The surface that this binder covers is a mixed one. One helix offers it a small greasy strip edged with charge, neighboring strands add an aromatic ring and several polar side chains, and proline-rich loops close off one side. Positive and negative charges are scattered around the rim. The target is a VOC family protein from a Chloroflexota bacterium, and the sequence used may be only one domain of it. The binder is a nanobody, a single antibody domain that reaches its target mostly through three loops, CDR1, CDR2 and CDR3. Both the structures and the effects on binding described here came from a prediction model; they are reasonable estimates, and nothing was measured.

The target sequence: MVLQLAKAGMDVAIVVTDAERMVGFYRDTLGLTFQRSRQTGPGGTMHLLECGDSLLKLLDPPEPPPHRHARGGTRAQTGLRYLTIHVHNIDELVARCEAAGCHFPVPLRDSTGEGRYCQIEDPEGNVVQLQQLD

The starting nanobody: QVQLQESGGGSVQAGGSLRLSCVASGSISPKNSFDWYRQAPGKQRELVAGIFRGGLAFYGDFVKGRFTISRDNAKNTVYLQMDSLKPEDTAVYYCAAKVRLSPTASGRYWGHGTQVTVSS

Residues are numbered sequentially along each chain, so the nanobody numbers do not follow an antibody scheme. In the starting model, CDR2 lay over the helix and strands. Binder F52 sat against target A19, E20, V23 and H47, binder F58 against F34, S37 and H47, and binder L56 against R27. The backbones of binder R53 and G54 both hydrogen-bonded to target E20. CDR3 covered the loops: binder K98 paired with target D60, R100 with D18, and R108 reached G43. Binder D61, in the framework, formed a salt bridge with target R36. Each variant below was compared with the parent sequence, meaning the best design up to that point.

The first variant carried the mutation G54->S in CDR2, and it was a poorer predicted binder than the parent sequence. G54 had met target E20 through a backbone hydrogen bond. With serine there, the model found no placement of the nanobody it could trust, so the new contacts cannot be read. Glycine is the most flexible residue, and losing that freedom may have mattered. The parent sequence stayed as it was.

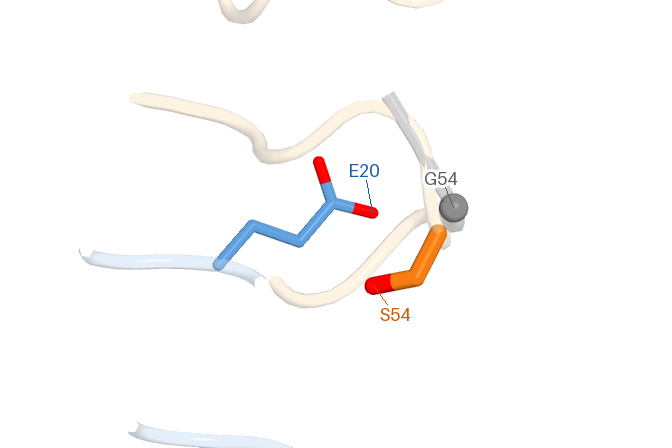
Close-up of G54->S, with the old side chain in gray, the new one in orange and target residue E20 in blue. Here and below, any dashes link polar atoms that lie close in one sampled model; the text counts only contacts that most of the models share.

Next came R53->K, one residue earlier in CDR2. This variant, too, was a poorer predicted binder. R53 had also used its backbone to hydrogen-bond to target E20, and lysine keeps both the backbone and the positive charge. The contacts therefore do not explain the result, and the variant had no reliable pose to inspect. R53 was kept.

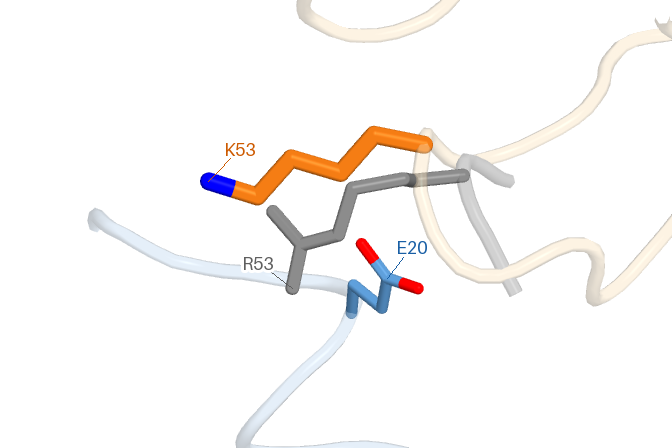
Close-up of R53->K beside target residue E20.

In CDR3, the mutation A105->E was tried on the same parent sequence and gave a poorer predicted binder. A105 was a small side chain that made only slight contact with target P64. Glutamate is larger and negatively charged, and proline offers a charge nothing to pair with, which may be why the substitution did not suit this spot. The model did not settle on a pose, and A105 stayed.

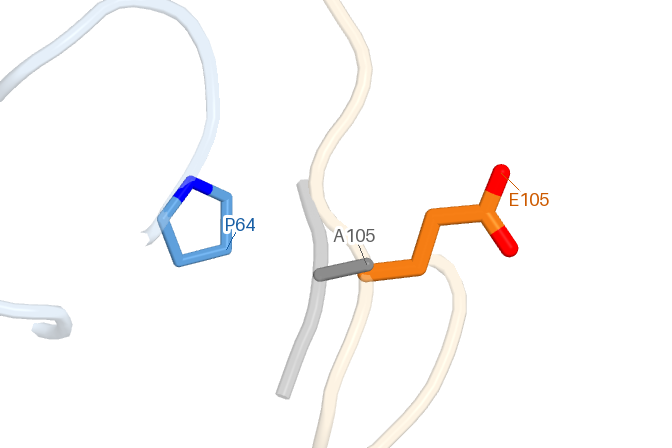
Close-up of A105->E, laid onto the pose of the earlier design, with target residue P64.

The same position was then given a smaller, uncharged residue, A105->T. Once more the variant was a poorer predicted binder, and again it lacked a dependable pose. Threonine carries no charge, so charge alone cannot account for both results. What glutamate and threonine share is that they are bulkier than alanine, so a plausible inference is that there was little room beside target P64. Alanine was retained.

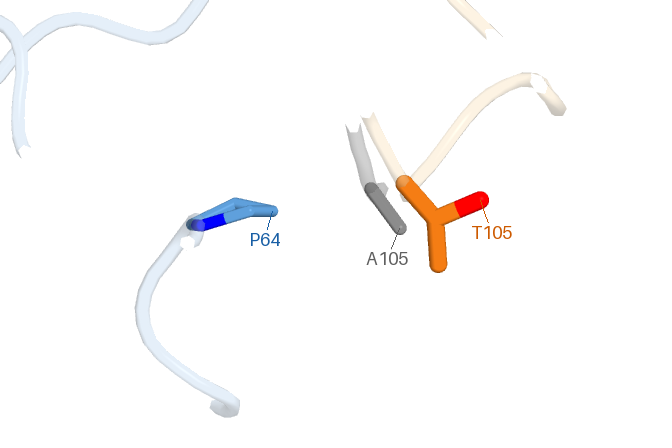
Close-up of A105->T, with target residue P64.

The next variant combined three mutations, G54->S + F58->W + R108->L, and it was a better predicted binder than the parent sequence. In CDR2, S54 kept the backbone hydrogen bond to target E20 and added one from its side chain. W58 stayed against the same target residues as F58 had, namely F34, S37 and H47, with a larger aromatic surface. In CDR3, R108 had lain against target G43 and hydrogen-bonded to its backbone; L108 gave that up and rested on P62, a greasy partner for a greasy side chain. Because the three changes arrived together, none can be credited by itself, and G54->S alone had been poorer. All three were carried forward into a new parent sequence.

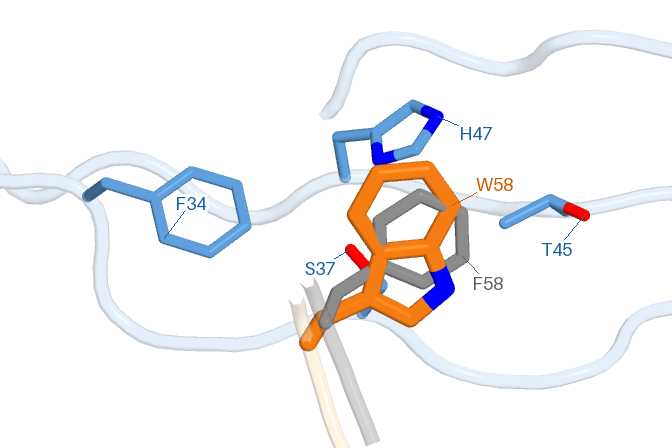
Close-up of F58->W, with target residues F34, S37, T45 and H47.

On this new parent, W58->T replaced the tryptophan in CDR2, and the result was a far poorer predicted binder. W58 had covered target F34, S37 and H47. Threonine is small and has no ring, so it probably could not fill the same space between those residues. No trustworthy pose emerged, and W58 stayed in place.

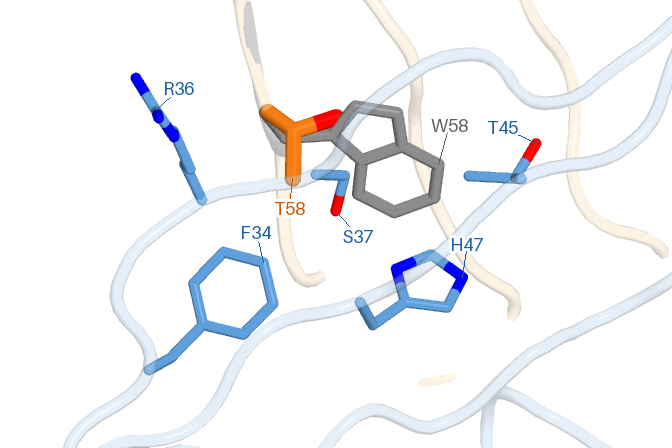
Close-up of W58->T, laid onto the pose of the earlier design, with target residues F34, R36, S37, T45 and H47.

A longer polar side chain was tested at the same place with W58->Q. This variant was likewise a far poorer predicted binder. Glutamine has more reach than threonine, but it is neither aromatic nor greasy, and those are the properties that best match a neighbor such as target F34. The pose was again unreliable, so the loss is better read as a missing tryptophan than as any particular new clash. The parent sequence did not change.

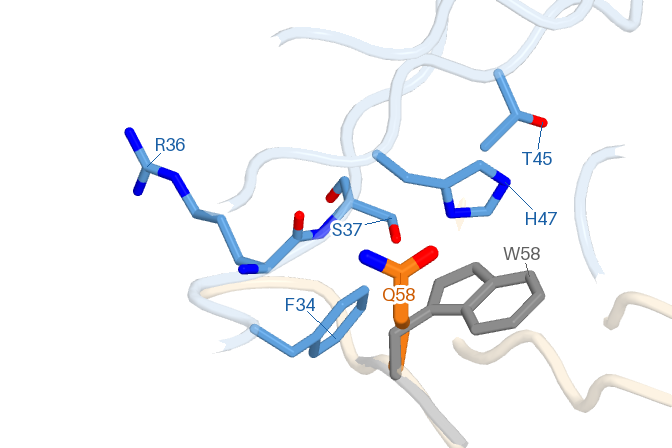
Close-up of W58->Q, laid onto the pose of the earlier design, with target residues F34, R36, S37, T45 and H47.

Attention moved to CDR3 with P103->L, which made a far poorer predicted binder. P103 had only grazed target T17 and R68, so the direct contacts at stake were minor and do not explain so large a drop. Proline is unusually rigid, and its replacement may have let the loop lose the shape that its neighbors depended on. That remains an inference, since the model gave no firm pose. P103 was kept.

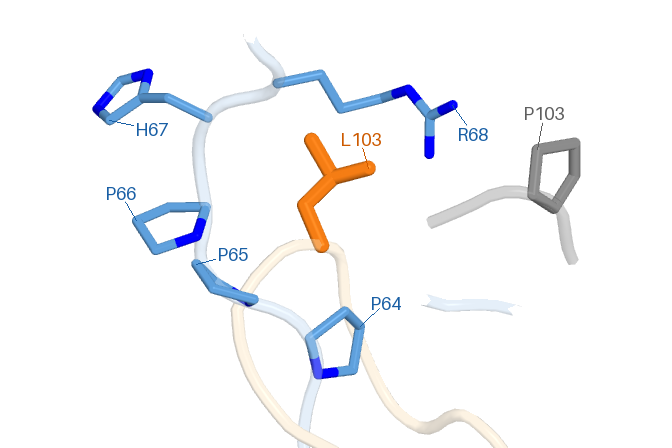
Close-up of P103->L, laid onto the pose of the earlier design, with target residues P64, P65, P66, H67 and R68.

The mutation W58->F restored the residue found in the starting nanobody while leaving S54 and L108 in place. The variant was a far poorer predicted binder. This is an informative comparison, because it isolates position 58: with the other two changes present, tryptophan was strongly preferred to phenylalanine. Both are aromatic, and both had been modelled against target F34, S37 and H47, so the larger size of tryptophan is the likeliest difference. The variant itself had no dependable pose. W58 remained.

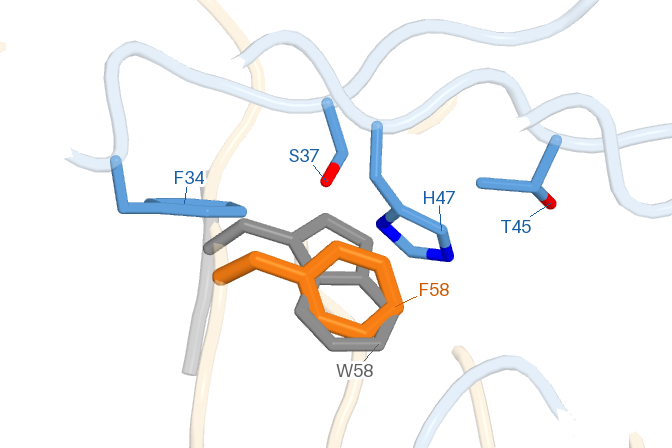
Close-up of W58->F, with target residues F34, S37, T45 and H47.

Three mutations were then made at once, D35->K + F52->Y + R100->S, giving a far poorer predicted binder. D35, in CDR1, had only brushed target T45. F52 had filled the greasy strip formed by A19 and V23, alongside E20 and H47. R100 had held a salt bridge with D18, which the uncharged serine could not form. Losing that charge pair may have contributed, but the bundle cannot show which change did the damage, and no pose was reliable. None of the three was carried forward.

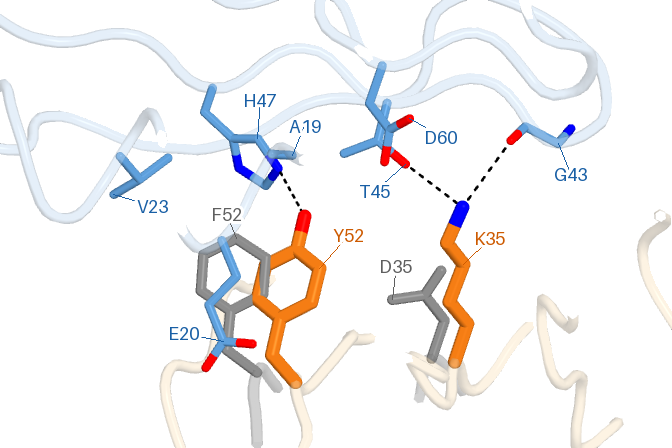
Close-up of F52->Y and D35->K, with target residues A19, E20, V23, G43, T45, H47 and D60.

A single CDR3 mutation followed, S106->K, and this variant was a better predicted binder. S106 had made only glancing contact with target T17 and P64. K106 formed a salt bridge with D60, hydrogen-bonded to the backbone of P61 and lay along P64. Its neighbor K98 shifted in response, giving up its own packing on D60 and its bond to the backbone of P61 while gaining a hydrogen bond to T45. Binder Y37 and W110 also came to rest on P42. The likely gain was a positive charge placed where the target is negative. K106 joined the parent sequence.

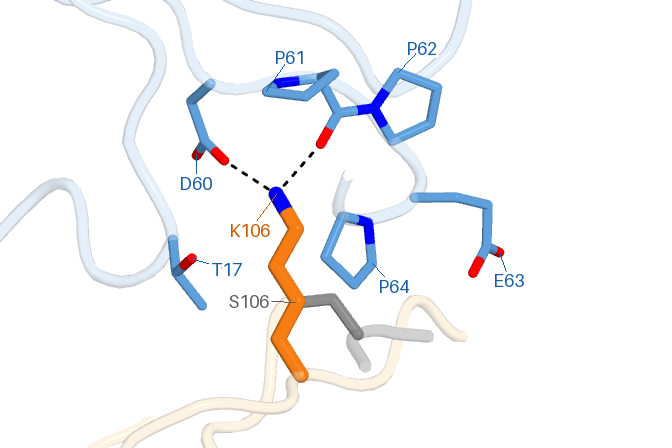
Close-up of S106->K, with target residues T17, D60, P61, P62, E63 and P64.

Back in CDR2, F52->H was tried on the updated parent, and it was a far poorer predicted binder. F52 had packed on target A19, E20, V23 and H47. Histidine also has a ring, but a smaller and more polar one, which is probably a weak match for alanine and valine. The model reached no confident arrangement for this variant. F52 stayed.

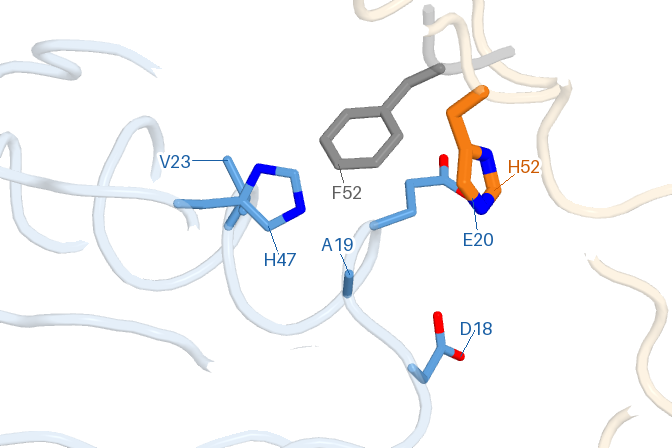
Close-up of F52->H, with target residues D18, A19, E20, V23 and H47.

In CDR1, the mutation D35->T left the variant about level with the parent sequence as a predicted binder. D35 had touched target T45 only lightly, and T35 made no lasting contact at all. Around it, K98 exchanged its hydrogen bond to T45 for contacts with D60, and L47 came to lie on R38. Little was lost at position 35 because little had been there. With no gain to keep, the parent sequence retained D35.

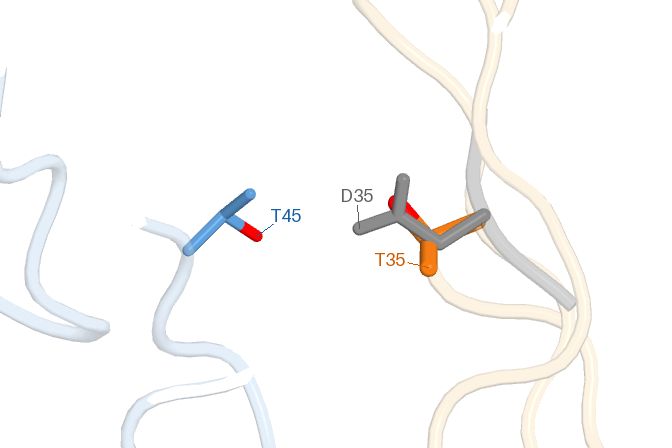
Close-up of D35->T, with target residue T45.

The mutation S33->P, also in CDR1, produced a far poorer predicted binder. S33 had no steady contact with the target, so the interface offers no direct explanation. Proline restricts the backbone, and it may have disturbed the shape of the loop, though without a reliable pose this cannot be checked. S33 was kept.

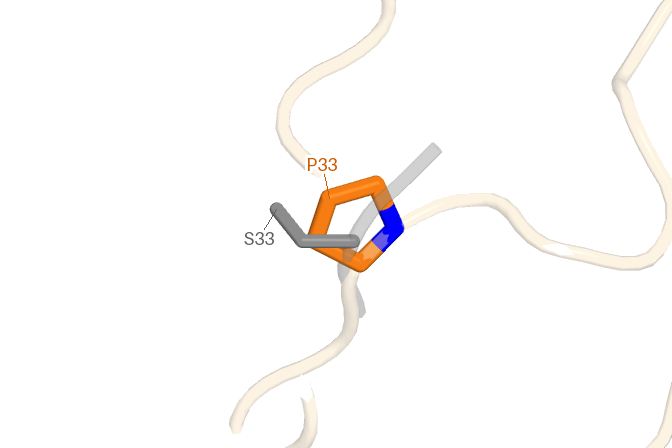
Close-up of S33->P, where no target residue lies close enough to be drawn.

Position 35 was revisited with D35->A, and the variant was an equal of the parent sequence as a predicted binder, within the model's resolution. Alanine, like threonine, held no steady contact with the target. K98 again turned from T45 toward D60, W58 gained contact with T45, and Y37 lost its packing on G43. The two results agree that the negative charge of D35 was not needed. The parent sequence stayed unchanged.

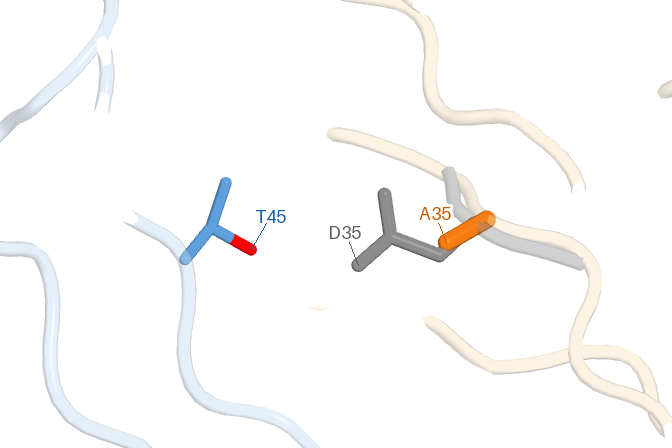
Close-up of D35->A, with target residue T45.

A third residue was placed there with D35->K, this time by itself, and it was a poorer predicted binder. Here the pose could be read: K35 did form a hydrogen bond to target T45. Elsewhere, however, K98 lost its own bond to T45, R100 lost its salt bridge with D18, and Y37 no longer packed on P42. One new contact apparently did not make up for those losses, even though K98 and L108 each gained a bond to the backbone around P61 and P62. D35 was retained.

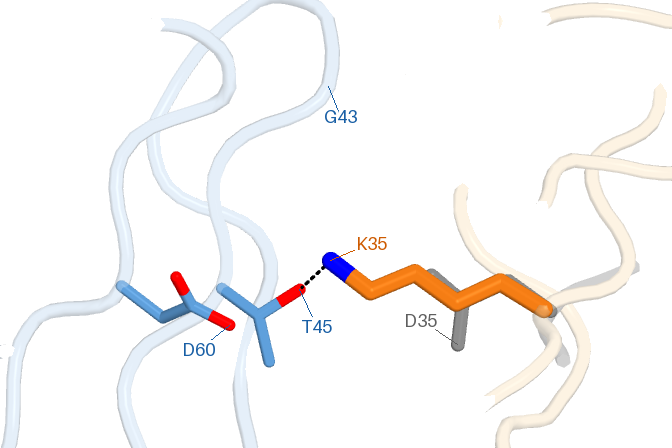
Close-up of D35->K, with target residues G43, T45 and D60.

Another bundle, F52->Y + L56->K + R100->K, was a far poorer predicted binder. F52 had occupied the strip around target A19 and V23, L56 had packed on R27 and F34, and R100 had paired with D18. K56 would have set a positive charge near the positive R27, an unfavorable pairing that may have hurt. Still, the three changes cannot be separated, and the model offered no sound pose. All three were dropped.

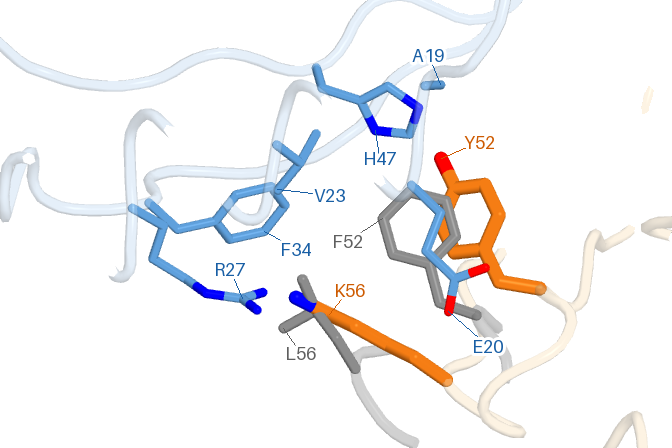
Close-up of F52->Y and L56->K, with target residues A19, E20, V23, R27, F34 and H47.

The mutation R100->L in CDR3 was then made on its own, and the variant was a better predicted binder. R100 had formed a salt bridge with target D18. L100 gave up that charge pair and instead packed on T17 and D18, while K98 regained its packing on D60. An arginine must shed bound water to make a salt bridge and a leucine has far less to shed, which may be part of the reason, but the contacts do not fully settle why the trade paid. L100 was carried forward.

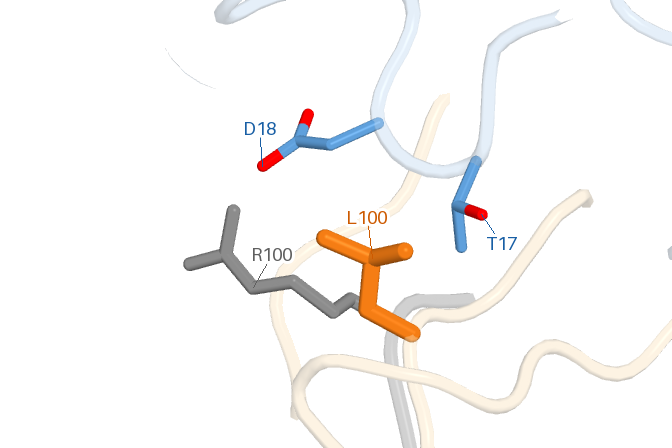
Close-up of R100->L, with target residues T17 and D18.

That variant was the best design overall, and a far better predicted binder than the starting nanobody. It carried G54->S + F58->W + R100->L + S106->K + R108->L.

The final sequence: QVQLQESGGGSVQAGGSLRLSCVASGSISPKNSFDWYRQAPGKQRELVAGIFRSGLAWYGDFVKGRFTISRDNAKNTVYLQMDSLKPEDTAVYYCAAKVLLSPTAKGLYWGHGTQVTVSS

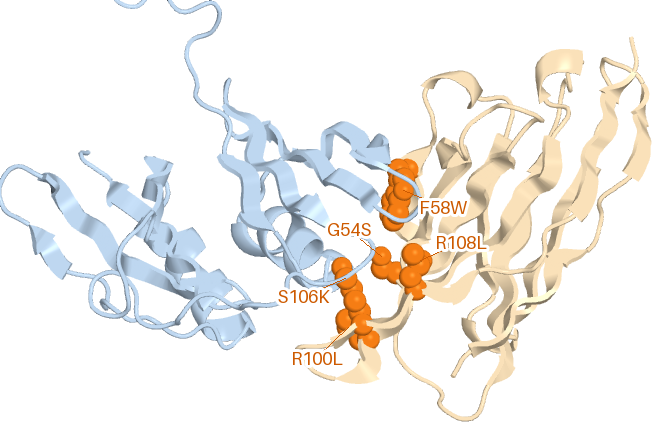
The whole final complex, with the target in pale blue, the binder in pale orange and the side chains that differ from the start shown as orange spheres.

What, then, did this target want from a binder, as far as the predictions go? In CDR2, they favored large aromatic side chains over the helix and strands. Position 58 called for tryptophan: threonine, glutamine and even phenylalanine were far poorer in its place. Position 52 favored phenylalanine against A19, E20, V23 and H47; histidine failed there alone, while tyrosine was tried only in bundles and remains unresolved. R53 was best left as arginine. Serine at 54 worked in company with W58 and L108 but not alone in the starting nanobody, so its own value is uncertain.

In CDR3, the predictions favored a positive charge facing D60 and the neighboring proline loop. Lysine at 106 met that need clearly, and K98, which was never varied, served the same acidic residue. Position 100 favored leucine over arginine beside T17 and D18, whereas serine and lysine were seen there only in bundles. Leucine at 108 sat well against G43 and P62, though it was never tested separately.

The advice on what to avoid is just as useful. The predictions disfavored adding bulk at 105, where alanine outdid both glutamate and threonine in the starting nanobody, and they disfavored replacing P103 or placing a proline at 33, although neither position touched the target much. Position 35 accepted aspartate, threonine or alanine about equally, but not lysine. A positive charge thus seemed to help only where it met an acidic partner without upsetting the contacts around it.